# Side-chain swaps in a minibinder for a DUF2642 protein

The target was a DUF2642 domain-containing protein from Bacillales, and the sequence used may represent just one domain of it.

Target sequence: MNYYQVPYHQQAGTQAVTVYPTDPCVVETLQSIIGQCVVIETTRGRIEGIVQGCKPDHVILMNRNKTFFVRICEIVWIMPD

The site combined a helical stretch with neighbouring strands and loops. A 72-residue minibinder addressed it, mostly through its fourth helix.

Starting binder: SKRDERYEKMADAFEEADANGRTDAVASEAVELVAEMTGKSKSTVARFYRRSRKLFLLFFRLQKARLKAKRQ

In silico complex, binder last:
Amino acid sequence: MNYYQVPYHQQAGTQAVTVYPTDPCVVETLQSIIGQCVVIETTRGRIEGIVQGCKPDHVILMNRNKTFFVRICEIVWIMPD
Amino acid sequence: SKRDERYEKMADAFEEADANGRTDAVASEAVELVAEMTGKSKSTVARFYRRSRKLFLLFFRLQKARLKAKRQ
């Protein structure tokens, strides 16, 4: 049984206090929509942009020549724009 | 809760359908549930589904991840 392999025992230098590592399926799906224009609803408001990439803990958007980083844990939902 | 269970069941069904190329078979139920979850009209959500199956799948994957975190 993997009682102690859960992220809660991760050492310094990892995603400390991140409740859970980013779900690989979520990251994979976000990578599959690179180039798509989206509206992301976050816990702090909405952001629009073109998906530029996805890292384990955040998605990268481009809007009006600016780069925005949105933490995946703050994403409520994403709609096509 | 019973609502959370319903959402998770739909997410699993949609993911399975996506893996088999059959999301249209579950689309009506999935659209209705997403409309309920987001407060959007069924027609708005149906258009969302048709424009991007991938984003529709992502919605369910995000909800599963949140429900899993809630249970931990």

In the starting model, that helix lay across target residues C25 to I33 and I75 to P80, while the binder's third helix and nearby loops reached W77 to D81. All structures and outcomes here were computed rather than measured, so real binding may differ. Each design made a single swap in the running best, the top-ranked binder up to that point.

## R61K

The prediction for R61K was unchanged binding. On the binder's fourth helix, R61 had packed against target C25 and hydrogen-bonded to its backbone and to T29. Lysine kept the packing but neither bond, which suggested that those bonds contributed little. The starting design remained the running best.

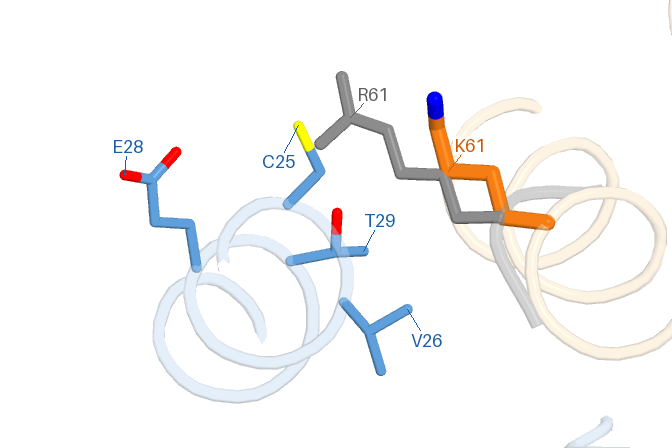
R61K near target C25, V26, E28 and T29, with the old side chain in gray, the new one in orange and target residues in blue. Here and below, any dashes link polar atoms that lie close in one sampled model; some don't hold up in repeat predictions, and the text doesn't count them.

## K40R

Introducing K40R into the binder left its predicted affinity about the same. K40, in a binder loop, had rested on target W77, close to the like charge of target R46. Arginine leaned on M79 instead, but its positive charge stayed near R46, so any repulsion presumably persisted. The swap was not kept.

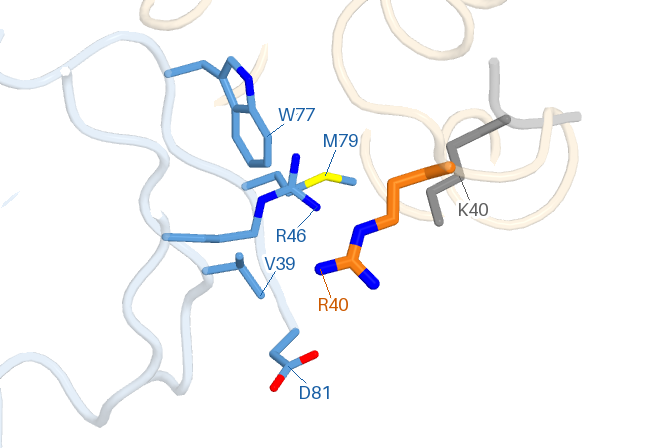
K40R with target V39, R46, W77, M79 and D81.

## L62N

Against the running best, the L62N variant was predicted to bind far more weakly. L62, on the fourth helix, had touched target V26. With asparagine there, the binder could not be placed reliably, so no new contacts could be read. A polar amide was probably a poor match for these nonpolar surroundings, and leucine stayed.

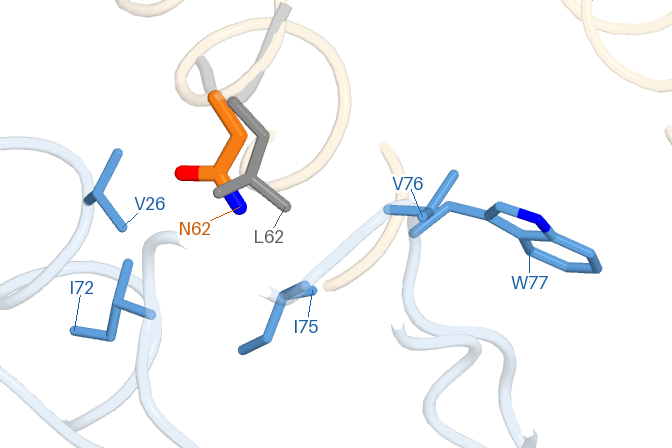
The L62N variant laid onto the earlier design's pose, with target V26, I72, I75, V76 and W77.

## L55A

With L55A included, the binder was expected to underperform the running best. From the fourth helix, L55 had spanned target I33, Q36, I78, M79 and P80, whereas alanine reached only P80. A lone methyl group likely left much of this mostly hydrophobic patch uncovered. The swap was discarded.

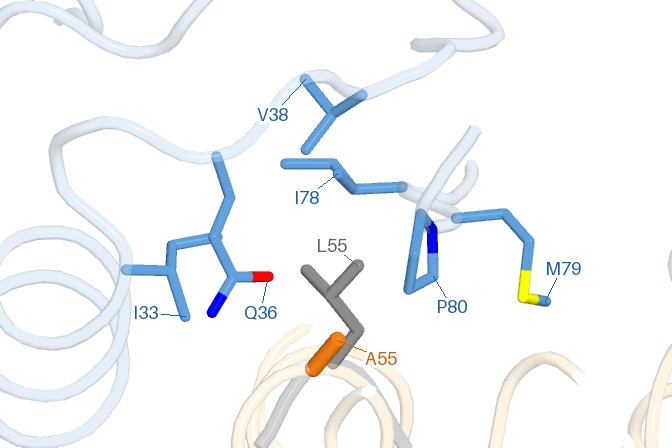
L55A among target I33, Q36, V38, I78, M79 and P80.

## R51K

When R51K was applied, predicted binding stayed flat. R51, in the loop before the fourth helix, had lain against target P80 and hydrogen-bonded to the backbone of D81. Lysine did both, as might be expected of another long side chain tipped with a hydrogen-bond donor. The running best was unchanged.

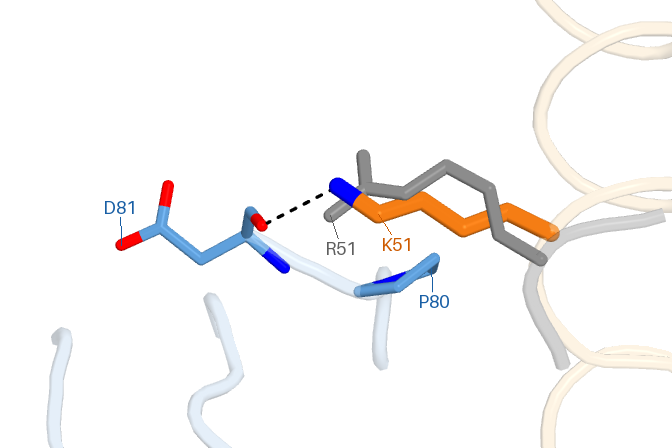
R51K beside target P80 and D81.

## A69R

For A69R, the computed call was stronger binding. Near the end of the fourth helix, A69 had touched target Y20, while arginine packed against C73. Its longer side chain may have offered more surface to this edge of the site, and no salt bridge appeared that would credit its charge. This design became the running best.

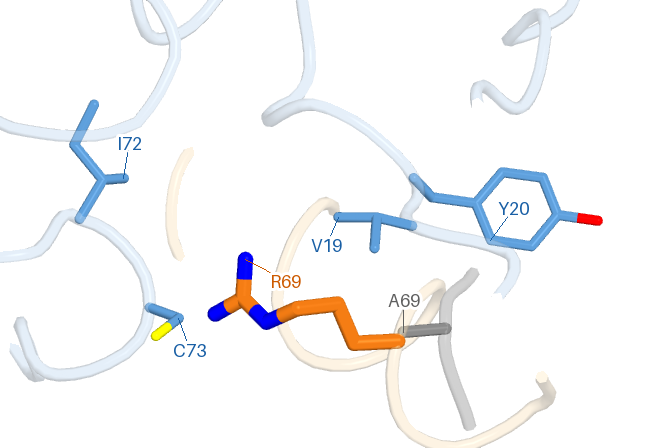
A69R near target V19, Y20, I72 and C73.

## L58F

Introducing L58F sharply lowered the predicted affinity. L58, on the fourth helix, had nestled among target V26, T29, L30 and I78. Phenylalanine kept the others but lost L30, and binder R69 came away from C73. The rigid ring may have fitted poorly enough to shift the helix. Leucine was retained.

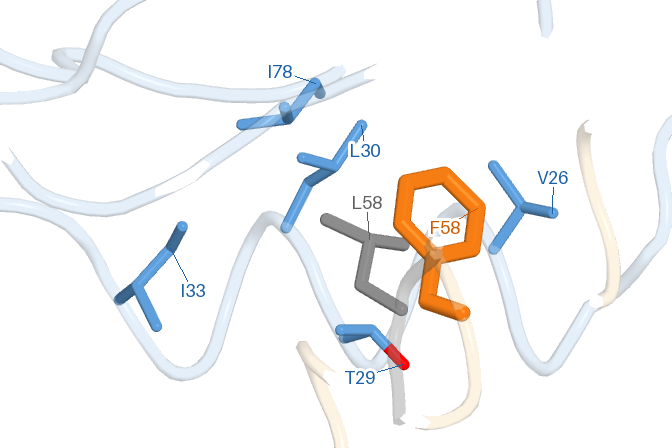
L58F among target V26, T29, L30, I33 and I78.

## R69Q

Set beside the running best, the R69Q variant was a weaker binder in the model. Arginine's packing on target C73 disappeared, and glutamine only grazed V19. The shorter, polar side chain seemed to offer little in exchange, so R69 stayed.

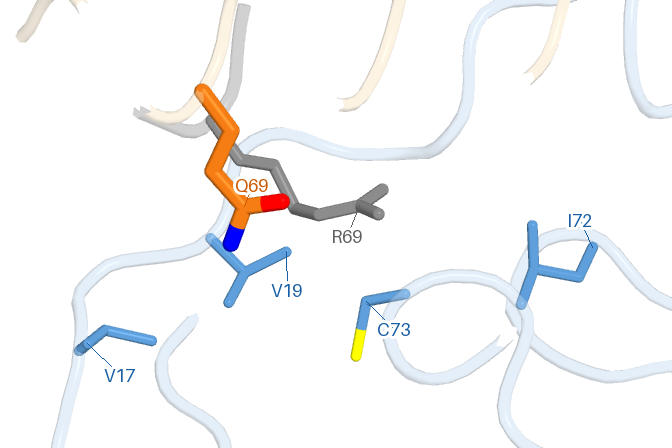
R69Q with target V17, V19, I72 and C73.

## L55M

With L55M in place, the binder was predicted to outbind the running best by a wide margin. In the current model, leucine had contacted target I33, Q36, V38, I78 and P80. Methionine traded Q36 for M79 and kept the rest. Elsewhere, binder A65 met target D23, and binder R51 left P80.

Methionine is long, unbranched and flexible, which may have let it follow the hydrophobic surface more closely. Together with the alanine result, this suggested a need for nonpolar reach. The swap was carried forward alongside A69R.

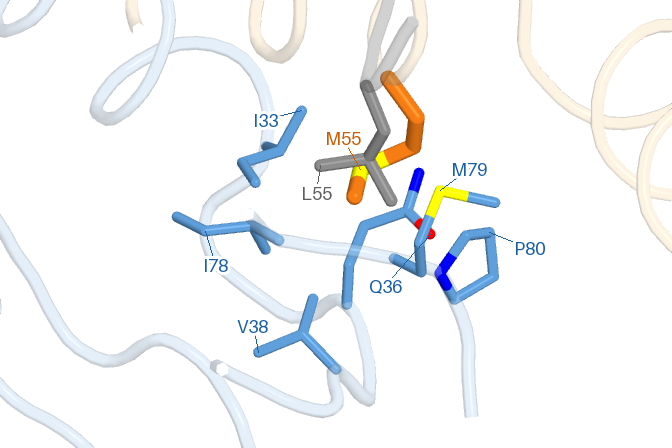
L55M among target I33, Q36, V38, I78, M79 and P80.

## Q63R

Once Q63R was applied, predicted binding fell steeply. Q63, on the fourth helix, had hydrogen-bonded to the backbone of target V76. Arginine found no lasting contact, and binder R66 also lost its packing on V76. A new salt bridge between binder K68 and target D23 evidently did not compensate. Backbone bonds demand precise geometry, which glutamine's shorter amide probably supplied. Q63 was kept.

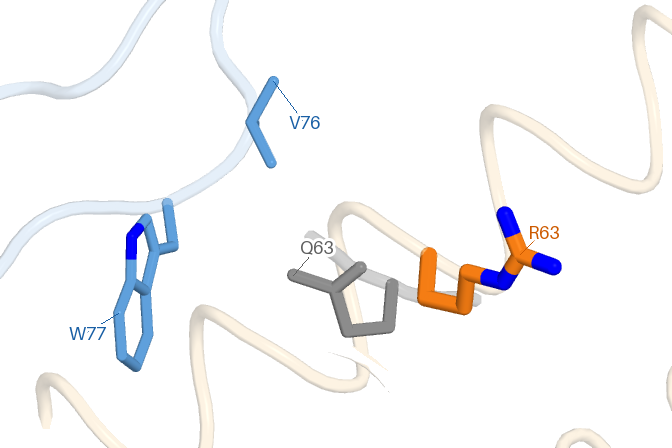
Q63R beside target V76 and W77.

## R66K

The forecast for R66K was much weaker binding. About a helical turn beyond Q63, binder R66 had hydrogen-bonded to the backbone of target I75 and packed on V76. Lysine held neither contact. Since the charge was preserved, the loss pointed to arginine's reach and its flat, hydrogen-bonding guanidinium group. The swap was dropped.

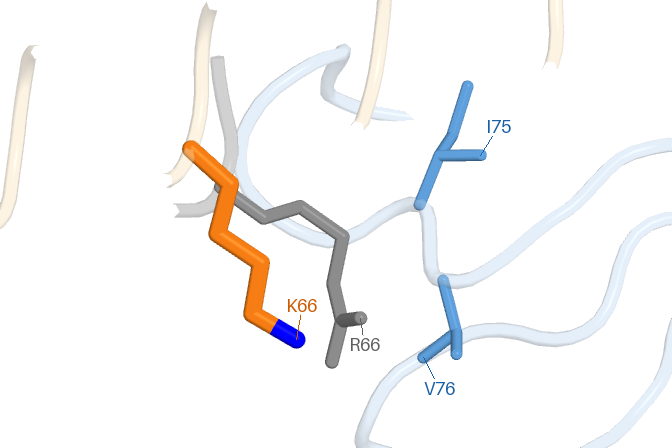
R66K beside target I75 and V76.

## F59L

Introducing F59L greatly reduced the binder's modelled affinity. F59, on the fourth helix, had packed against target W77. Leucine still touched W77 and added I78, but binder A65 and R66 lost their packing on target D23 and V76, respectively. A broad aromatic ring may have seated the helix against the tryptophan in a way leucine could not. F59 remained.

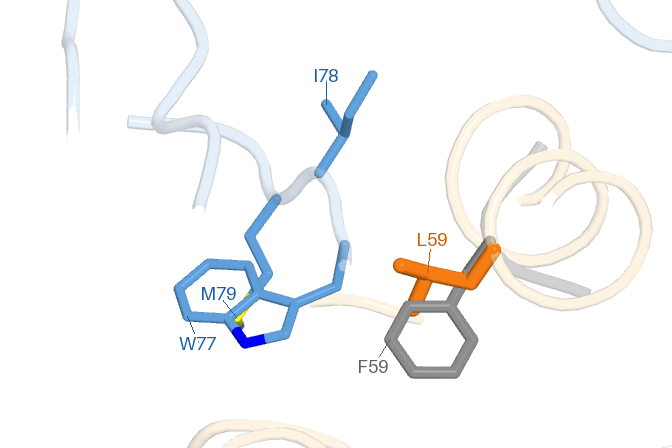
F59L with target W77, I78 and M79.

## F48K

Compared with the running best, the F48K variant was predicted to bind more tightly. On the binder's third helix, F48 had rested on target M79 and P80. Lysine kept M79 and formed a salt bridge with D81, a sensible pairing where a nonpolar surface borders an acidic residue.

The surroundings also rearranged. Binder T38 and Y49 gained packing on M79, and Y49 hydrogen-bonded to the backbone of I78, while binder M55 lost V38 and I78 and binder L62 lost V26. The gain may therefore have reflected more than the salt bridge. F48K joined L55M and A69R in the running best.

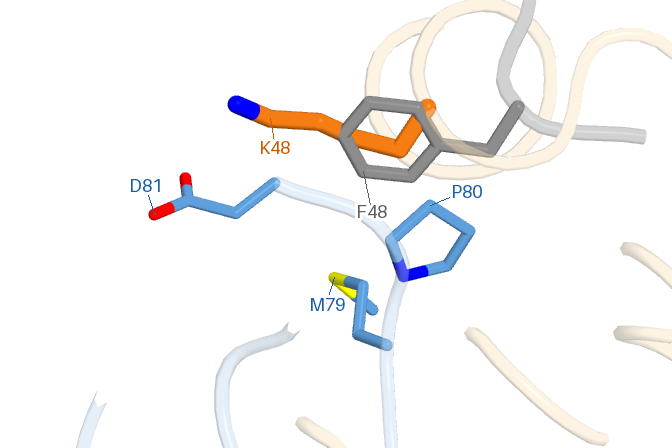
F48K beside target M79, P80 and D81.

## L58Y

With L58Y included, the binder was expected to fall far short of the running best. Leucine had packed on target T29, L30 and I78, and tyrosine kept these and added V26. However, binder K54 lost its backbone hydrogen bond to S32 and its packing on S32 and I33. As with phenylalanine, a bulky ring seemed to disturb contacts elsewhere along the helix. Leucine stayed.

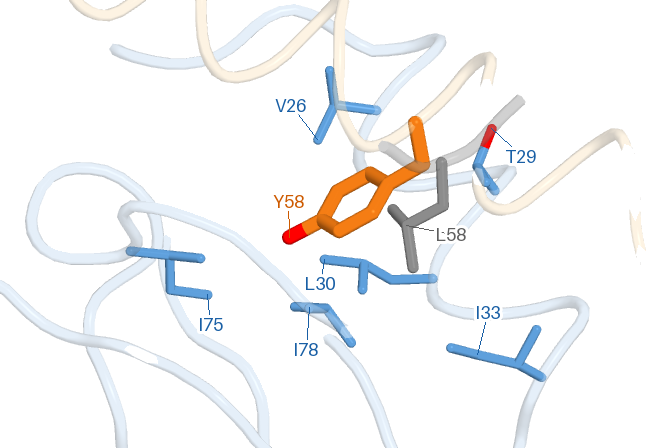
L58Y among target V26, T29, L30, I33, I75 and I78.

## R69L

When R69L was applied, computed binding held roughly level. Leucine gave up arginine's contact with target C73 and merely brushed Y4. The contacts did not explain why leucine was tolerated when glutamine, in an earlier background, was not, but C73 packing did not appear essential. The running best kept R69.

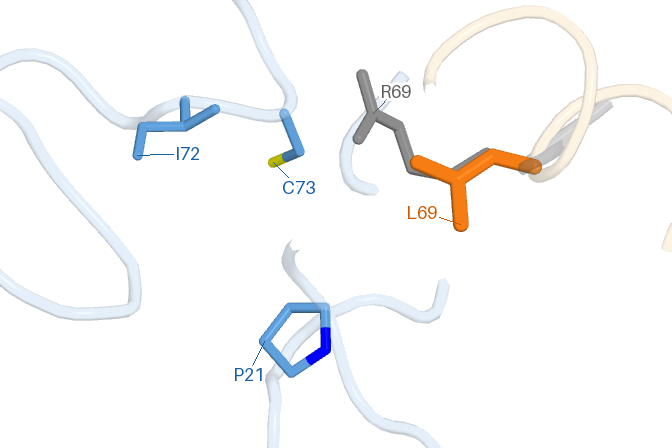
R69L near target P21, I72 and C73.

## L62I

The call for L62I was no clear change in predicted binding. Leucine by now packed on target I75 and W77, whereas isoleucine touched V26, I75 and I78. Binder R66 lost its hydrogen bond to the I75 backbone, at no evident net cost. Given the asparagine result, hydrophobic character seemed to matter more here than exact branching. The swap was not adopted.

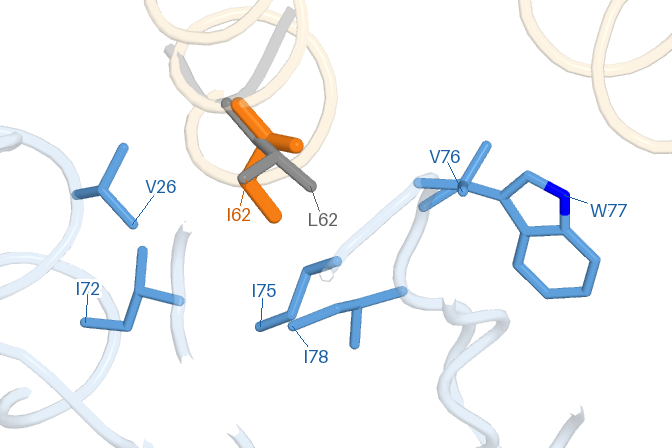
L62I among target V26, I72, I75, V76, W77 and I78.

## F59K

Introducing F59K caused a large drop in predicted affinity. Phenylalanine had packed on target W77, but the lysine variant yielded no trustworthy binding arrangement to inspect. With leucine also faring poorly, the likeliest reading was that this position needed an aromatic face. The swap was rejected.

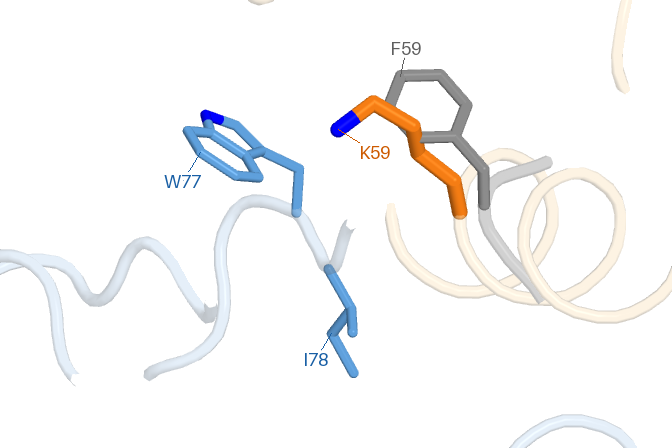
F59K beside target W77 and I78.

## The final design

The best design overall carried F48K, L55M and A69R. It was predicted to bind far better than the starting binder, and its interface was modelled with confidence.

Final binder: SKRDERYEKMADAFEEADANGRTDAVASEAVELVAEMTGKSKSTVARKYRRSRKMFLLFFRLQKARLKRKRQ

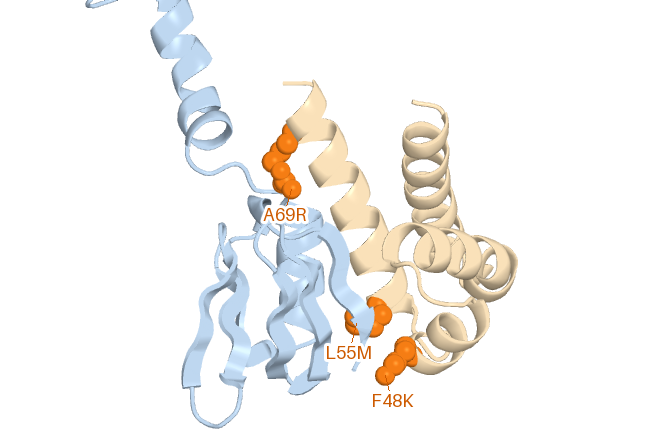
The whole final complex, with the target in pale blue, the binder in pale orange and the side chains that differ from the start as orange spheres.

## What this target wants from a binder

The predictions favored a hydrophobic core on the binder's fourth helix, with each side chain matched to its place. That meant flexible methionine at 55 against target I33, M79 and P80, leucine at 58 against T29, L30 and I78, phenylalanine at 59 against W77, and leucine or isoleucine at 62 near I75. Beside this core, they favored glutamine at 63 and arginine at 66, both hydrogen-bonding to the target backbone at I75 and V76.

At the edges, the models preferred lysine to phenylalanine at binder position 48, near target D81. Position 69 did well with arginine and tolerated leucine, while alanine and glutamine fared worse. Lysine and arginine were about interchangeable at 40, 51 and 61.

The changes to avoid, by these predictions, were shrinking 55, putting an aromatic ring at 58, removing the ring at 59, making 62 polar, and replacing Q63 or R66 with side chains that merely looked capable of the same hydrogen bonds.